# Reworking a nanobody against ribosomal protein uL18

The surface in question on the bacterial large ribosomal subunit protein uL18 is an arginine-rich one. A strand runs into a loop bearing a leucine, with further loops and helices close by. The binder covering it was a 119-residue nanobody (VHH).

Target sequence: MQNRQQKQKAIAQRRRRHRIRKRISGTAERPRLVVRRSLRNIEAQLVDDVAGHSIIGLSTLAKGFDKQIPRTQQGHELGKLIASKAKEQGVEKVVFDRAGLIYHGVIRAVAEGAREGGLQF

Starting nanobody: EVQLQESGGGLVQAGGSLRLSCAASGRTFSLDIMGWFRQAPGKEREFVAEIRWISGSTYYADSVKGRFTISRDNAKNTVYLQMNSLKPEDTAVYYCAALLYDDPSKLYWGQGTQVTVSS

The predicted pose of the binder on its target:
Amino acid sequence: MQNRQQKQKAIAQRRRRHRIRKRISGTAERPRLVVRRSLRNIEAQLVDDVAGHSIIGLSTLAKGFDKQIPRTQQGHELGKLIASKAKEQGVEKVVFDRAGLIYHGVIRAVAEGAREGGLQF
Amino acid sequence: EVQLQESGGGLVQAGGSLRLSCAASGRTFSLDIMGWFRQAPGKEREFVAEIRWISGSTYYADSVKGRFTISRDNAKNTVYLQMNSLKPEDTAVYYCAALLYDDPSKLYWGQGTQVTVSS
Repeated sequence: MQNRQQKQKAIAQRRRRHRIRKRISGTAERPRLVVRRSLRNIEAQLVDDVAGHSIIGLSTLAKGFDKQIPRTQQGHELGKLIASKAKEQGVEKVVFDRAGLIYHGVIRAVAEGAREGGLQF
Repeated sequence: EVQLQESGGGLVQAGGSLRLSCAASGRTFSLDIMGWFRQAPGKEREFVAEIRWISGSTYYADSVKGRFTISRDNAKNTVYLQMNSLKPEDTAVYYCAALLYDDPSKLYWGQGTQVTVSS
């Protein structure tokens, strides 16, 4: 009984977040930082929505990533790396797009790594 | 905070089919992604397939694409793996895995179910 009510509340909250979250847009000067995860990896992209393509895309599946460390540490390192790559291309500011995910755990770790690497958002 | 229980494993001849199930219990209202990994003797655990809980979007390892189908029943908190055209190299312990959207850093695992494909 109680689990049904909690399930409905969680589903409604997730649907509400998707409905509201529709106007995040990146540009060449301030691209959209998108973080996505799966059972295998963490991915981060800088997207120029005006031009309609990704400026930078990185994944923890890439060569050189240590898959033996905790996923939050992998996320933090990914954030630092995408910030480093962004600086090489003259990008300093981004708009962070959580893609409807809670700012917690791995998502937060990527953001914190990106800020530590010098991205502003 | 979720528990995962696999079932449906067994012995099957090459070319045959099996359907695996994984039932989730606990904080199932937070399910975000469920999927399957497998581990053959002496090998590393490898990804098989995943499904995003709400959208139903799927993704497969190349080695199983076209032969395996992942699906889910949200009402039963259950994910399925339909395995067709089975080969001896599909022999492994199959593990269910899950991520919760409000605890995205922790990967939950089941106990595993053995699939053995004889030649």

All structures and binding effects here were computed, and none was measured. Residues are numbered sequentially along each chain, without an antibody numbering scheme.

At the start, the nanobody's I33, F37, E50 and L99 gathered around target L39. Its D32 formed a salt bridge with target R37, its F47 and Y59 lay against target R40, and CDR3 reached target T72 and H104 to V106. Substitutions, all in the nanobody, were chosen by a script, and each candidate was built on and compared with the current lead.

## F29Y + R52Y

F29Y + R52Y was predicted to stabilize the complex. In CDR2, R52 had hydrogen-bonded to the backbone of target R37 while holding its positive charge near target R36. Tyrosine kept the bond without the charge, plausibly relieving repulsion. In CDR1, Y29 only grazed target Q6, where phenylalanine had made no steady contact.

The pose also shifted: the nanobody's L107 took over from L99 against target L39, and its S105 gained a backbone-to-backbone hydrogen bond with target R71. Neither substitution can take sole credit, and both entered the current lead.

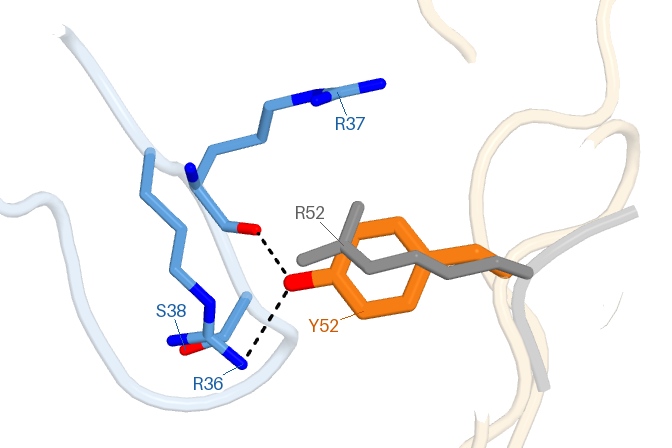
R52Y beside target R36, R37 and S38, with the old side chain in gray, the new one in orange and target residues in blue. Only one of the repeated predictions is pictured each time, with dashes for its possible hydrogen bonds; the text counts only contacts that most of the models share.

## R27I + E50P

R27I + E50P was predicted to be strongly deleterious, and no reliable pose emerged. R27 in CDR1 had no steady target contact, but E50 in CDR2 had packed against target S38 and L39 and hydrogen-bonded to the L39 backbone. Proline lacks that carboxylate and can disrupt a strand, making it the likelier cause.

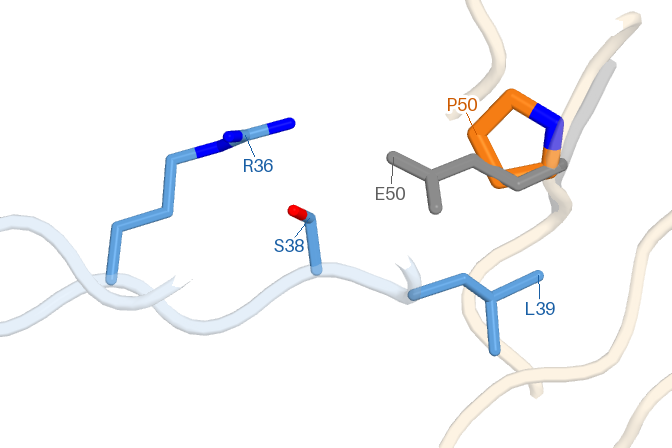
E50P near target R36, S38 and L39, overlaid on the earlier design's pose.

## Y29F + G35Y + Y101R

Y29F + G35Y + Y101R was predicted to destabilize the complex severely. The nanobody could not be placed with confidence. Y29 had only brushed target Q6. G35 in CDR1 sat at the edge of target L39, where a tyrosine may not fit. In CDR3, Y101 had rested on target I102, and arginine traded its ring for a positive charge facing an already basic protein.

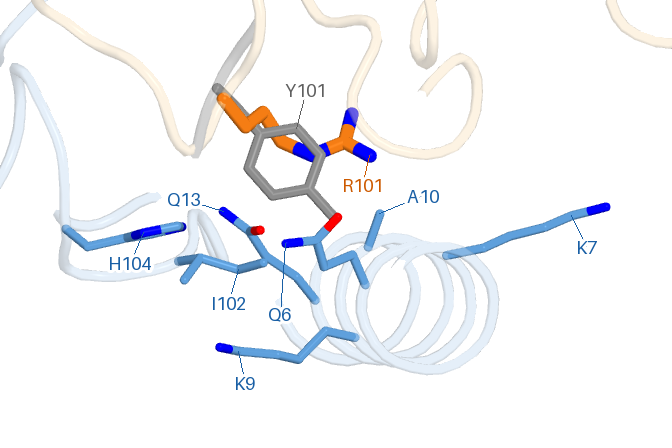
Y101R with target I102, H104 and neighbors including K7 and K9, overlaid on the earlier pose.

## D32N + Y101F

A large deleterious effect was predicted for D32N + Y101F, with the binding pose left uncertain. Phenylalanine retained the ring that had met target I102, dropping only a hydroxyl. Asparagine removed the charge that CDR1's D32 needed for its salt bridge to target R37, which seems the more serious loss.

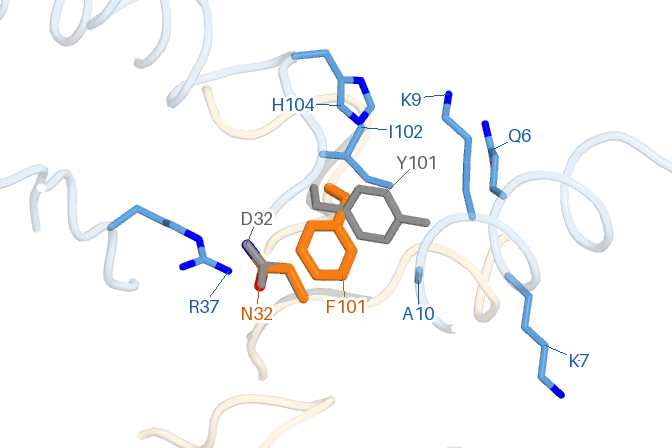
Y101F and D32N with target R37, I102 and H104, overlaid on the earlier pose.

## S30L + D32Q

S30L + D32Q was likewise predicted to be highly destabilizing and gave no dependable pose. S30 in CDR1 had made only glancing contact with target Q6. Glutamine, like asparagine, can hydrogen-bond but cannot form a salt bridge, again pointing to the charge opposite target R37.

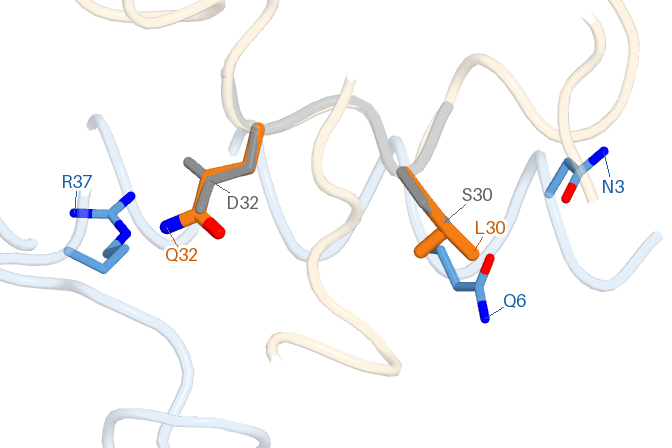
S30L and D32Q near target N3, Q6 and R37, overlaid on the earlier pose.

## R27T + E50T

For R27T + E50T, the prediction was marked destabilization, without a trustworthy arrangement of the chains. R27 had no steady contact to lose. Threonine suits a strand much better than proline does, so this result suggested that the glutamate's own reach toward target S38 and L39, or its charge, mattered.

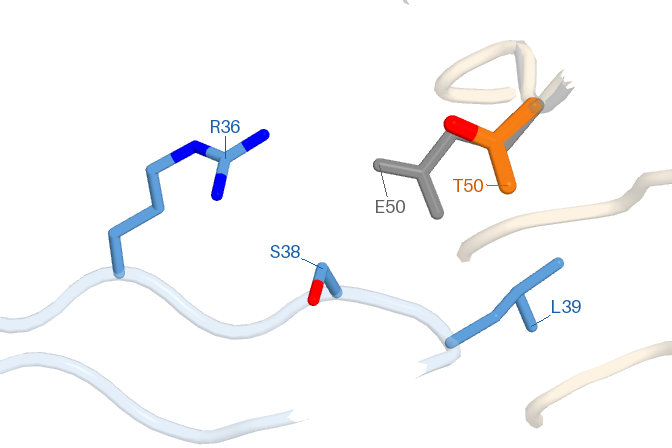
E50T beside target R36, S38 and L39, overlaid on the earlier pose.

## L99M + P104Q

L99M + P104Q was predicted to be beneficial. Both positions lie in CDR3. L99 had only skimmed target R37, S38, L39 and R71, whereas the longer, more flexible methionine settled against L39 and R71. P104 had lain on target G105 and V106, and glutamine replaced that packing with a hydrogen bond to the V106 backbone.

Either change could account for the gain, and both were carried forward. In this new current lead, the nanobody's E50 also formed a salt bridge with target R36, and its Y52 hydrogen-bonded to the same arginine.

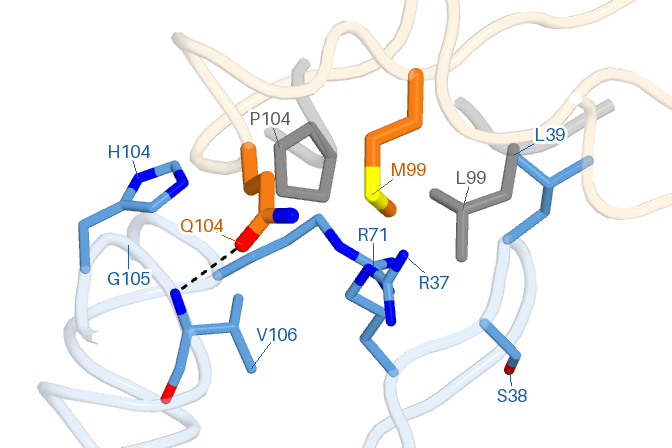
P104Q and L99M with target residues including L39, R71, G105 and V106.

## I33D + Y52D + L107Y

I33D + Y52D + L107Y was predicted to be very deleterious, yielding no credible pose. I33 in CDR1 had covered target R37 to L39, Y52 had bonded to target R36 and R37, and L107 in CDR3 had packed on target L39. Acids might seem natural partners for this surface, but aspartate is a poor neighbor for leucine and much shorter than tyrosine. The bulkier Y107 may have added crowding.

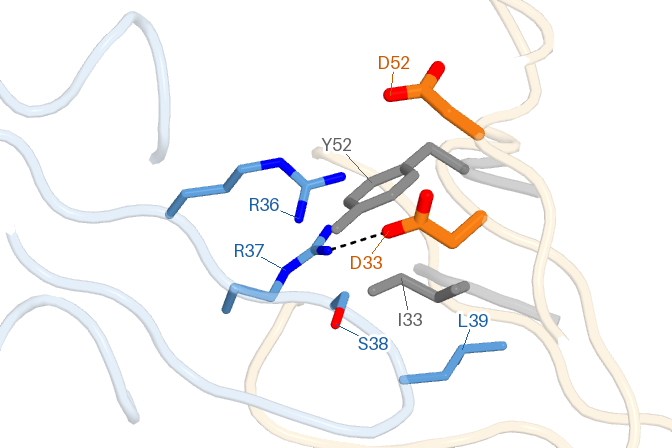
I33D and Y52D next to target R36, R37, S38 and L39.

## G35I + E50D + Y52F

The complex was predicted to be greatly destabilized by G35I + E50D + Y52F, and its geometry was unresolved. Isoleucine added bulk where glycine had just touched target L39. Aspartate kept the charge at position 50 but may be too short to engage both target R36 and the L39 backbone. Phenylalanine removed Y52's hydrogen-bonding hydroxyl. Their separate effects are unknown.

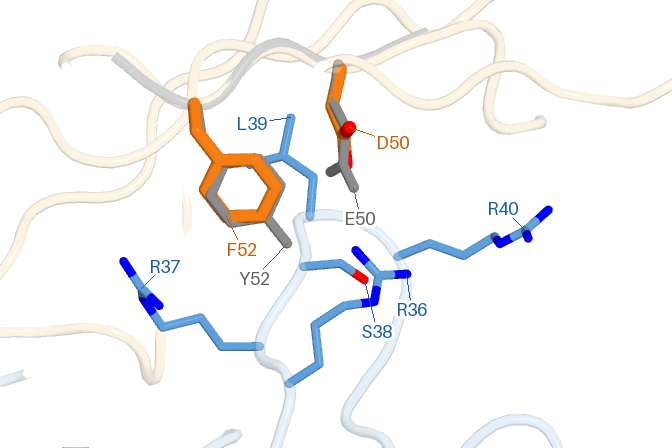
Y52F and E50D along target R36 to R40, overlaid on the earlier pose.

## Y52F + M99V

Y52F + M99V was predicted to be deleterious, though less drastically. F52 packed against target R37 but lost tyrosine's hydrogen bonds to R36 and the R37 backbone. The shorter V99 still met target L39 but no longer reached R71. The nanobody's E50 also lost its salt bridge to target R36. New contacts, including one from its Q104 to the target R71 backbone, apparently did not compensate.

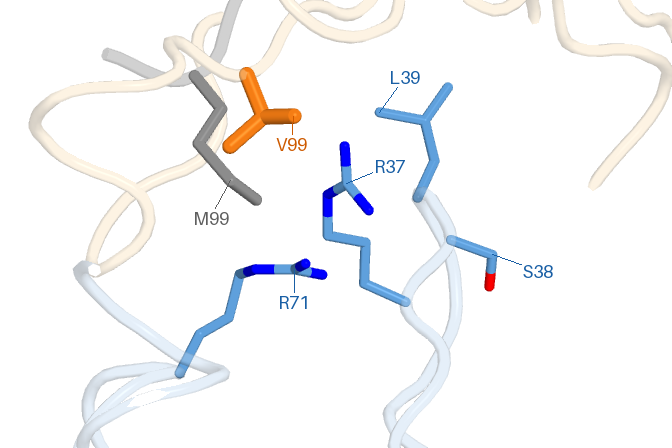
M99V with target R37, S38, L39 and R71.

## Y52F + S105A

Predictions for Y52F + S105A showed a strongly deleterious effect. F52 hardly reached target R37, and the nanobody's E50 again lost its salt bridge to target R36. In CDR3, A105 packed on target G105 instead of making serine's backbone hydrogen bond with target R71. Alanine has the same backbone groups, so the loop probably moved, consistent with new CDR3 contacts to target R37 and H104.

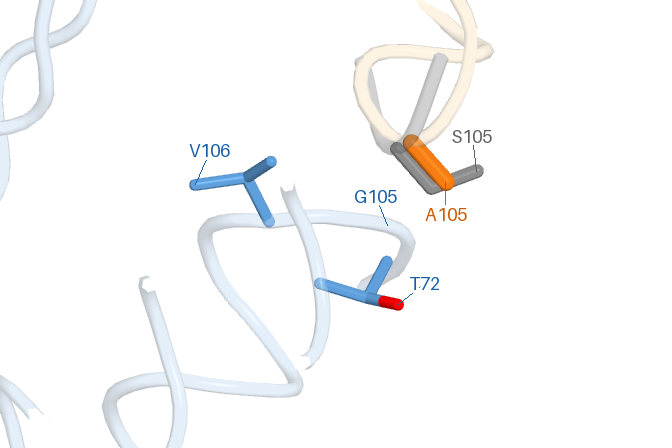
S105A near target T72, G105 and V106, with the old binder laid onto the new pose.

## D32Q + I54P

D32Q + I54P was predicted to destabilize the complex sharply, leaving no convincing pose. I54 had no steady target contact, although proline could have reshaped CDR2. The loss of D32's salt bridge to target R37 offered the more direct explanation.

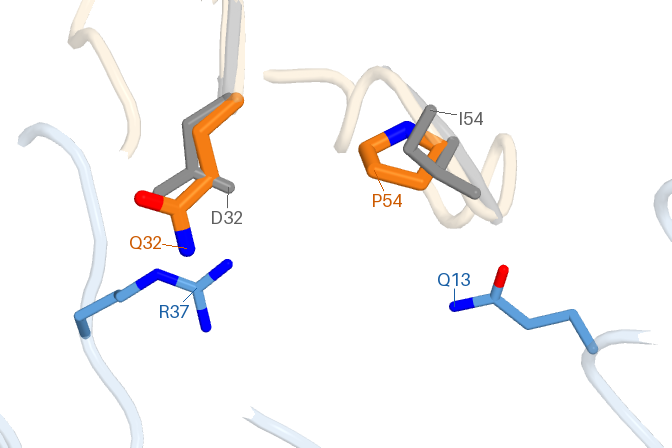
D32Q and I54P with target Q13 and R37, overlaid on the earlier pose.

## A98L + L107P

A98L + L107P, both in CDR3, was predicted to be severely deleterious. The larger L98 still only grazed target L39, while P107 gave up most of leucine's contact with it. The nanobody's E50 stopped packing on target L39, and E50 and Y52 lost their bonds to target R36. Changes in CDR3 thus seemed to disturb the interface as far away as CDR2.

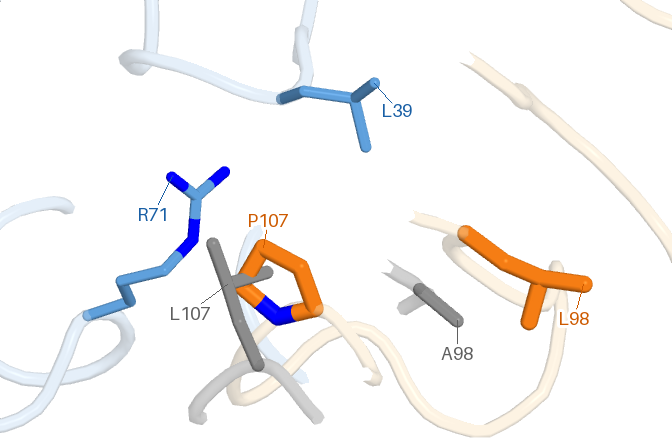
L107P and A98L beside target L39 and R71.

## I54T + A97G + L107F

Substantial destabilization was predicted for I54T + A97G + L107F, which could not be positioned reliably. I54 had made no steady contact, and A97 in CDR3 only a faint one with target L39. Glycine may have loosened the loop's base, while a rigid aromatic ring may fit against target L39 less well than L107 had.

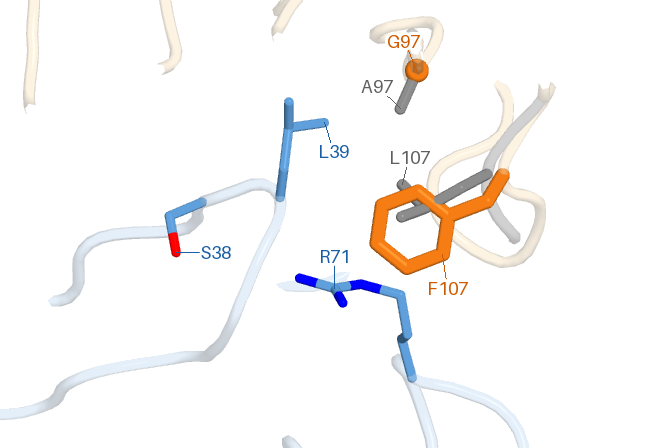
L107F and A97G near target S38, L39 and R71, overlaid on the earlier pose.

## D32Q + Y52R

D32Q + Y52R was predicted to be heavily deleterious, with no well-defined complex. Glutamine removed the acid paired with target R37, while arginine replaced tyrosine's hydrogen bond to target R36 with a like charge. Both changes plausibly worsened the electrostatic match.

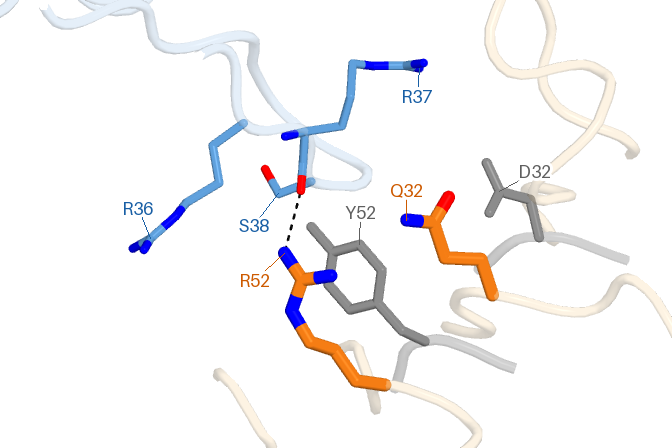
Y52R and D32Q facing target R36, R37 and S38.

## Y29F + L31I + K106R

Y29F + L31I + K106R was predicted to stabilize the complex, and became the current lead. CDR1 positions 29 and 31 had no steady target contact before or after. In CDR3, K106 had brushed target R71, while its arginine replacement made no lasting contact. These contacts do not explain the improvement.

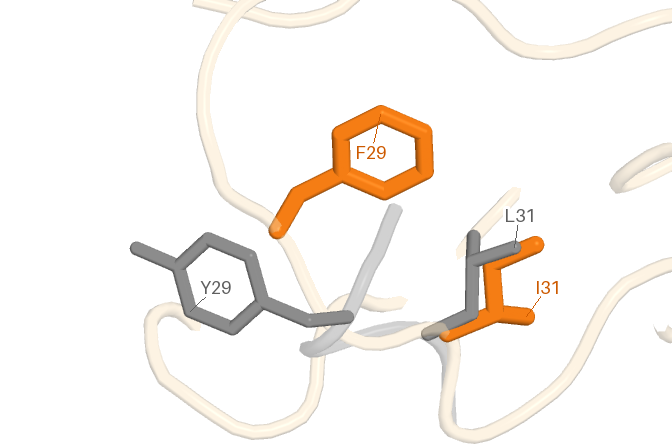
Y29F and L31I, with the old binder laid onto the new pose and no target residue close enough to draw.

## The resulting design

That candidate was the best overall, with a confidently modelled interface and a complex predicted to be far more stable than the starting one. It carried L31I + R52Y + L99M + P104Q + K106R, position 29 having returned to phenylalanine.

Final nanobody: EVQLQESGGGLVQAGGSLRLSCAASGRTFSIDIMGWFRQAPGKEREFVAEIYWISGSTYYADSVKGRFTISRDNAKNTVYLQMNSLKPEDTAVYYCAAMLYDDQSRLYWGQGTQVTVSS

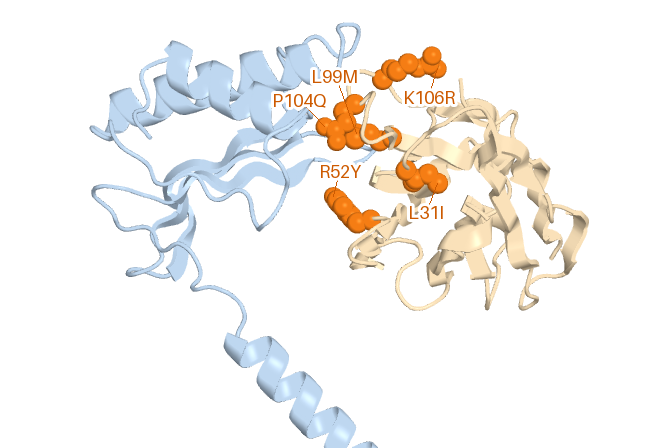
The final complex, with the target in pale blue, the nanobody in pale orange and side chains that differ from the start as orange spheres.

## What this target wants from a binder

No substitution was tested alone, so these preferences are inferred from combinations.

Opposite target R36 and R37, the predictions favor well-placed acids and a neutral hydrogen-bonding ring: aspartate at nanobody position 32, glutamate at 50 and tyrosine at 52. Around target L39, they favor a hydrophobic surround of the nanobody's I33, F37 and L107, with G35 left small. Its framework F47 covered target R40 in both the starting and final designs.

In CDR3, they favor a long, flexible M99 against target R71, Q104 and S105 bonding to the backbones of target V106 and R71 respectively, and Y101 against target H104.

The predictions argue against neutralizing nanobody position 32, shortening 50, removing the hydroxyl or adding charge at 52, enlarging 35, or placing an aromatic residue or proline at 107.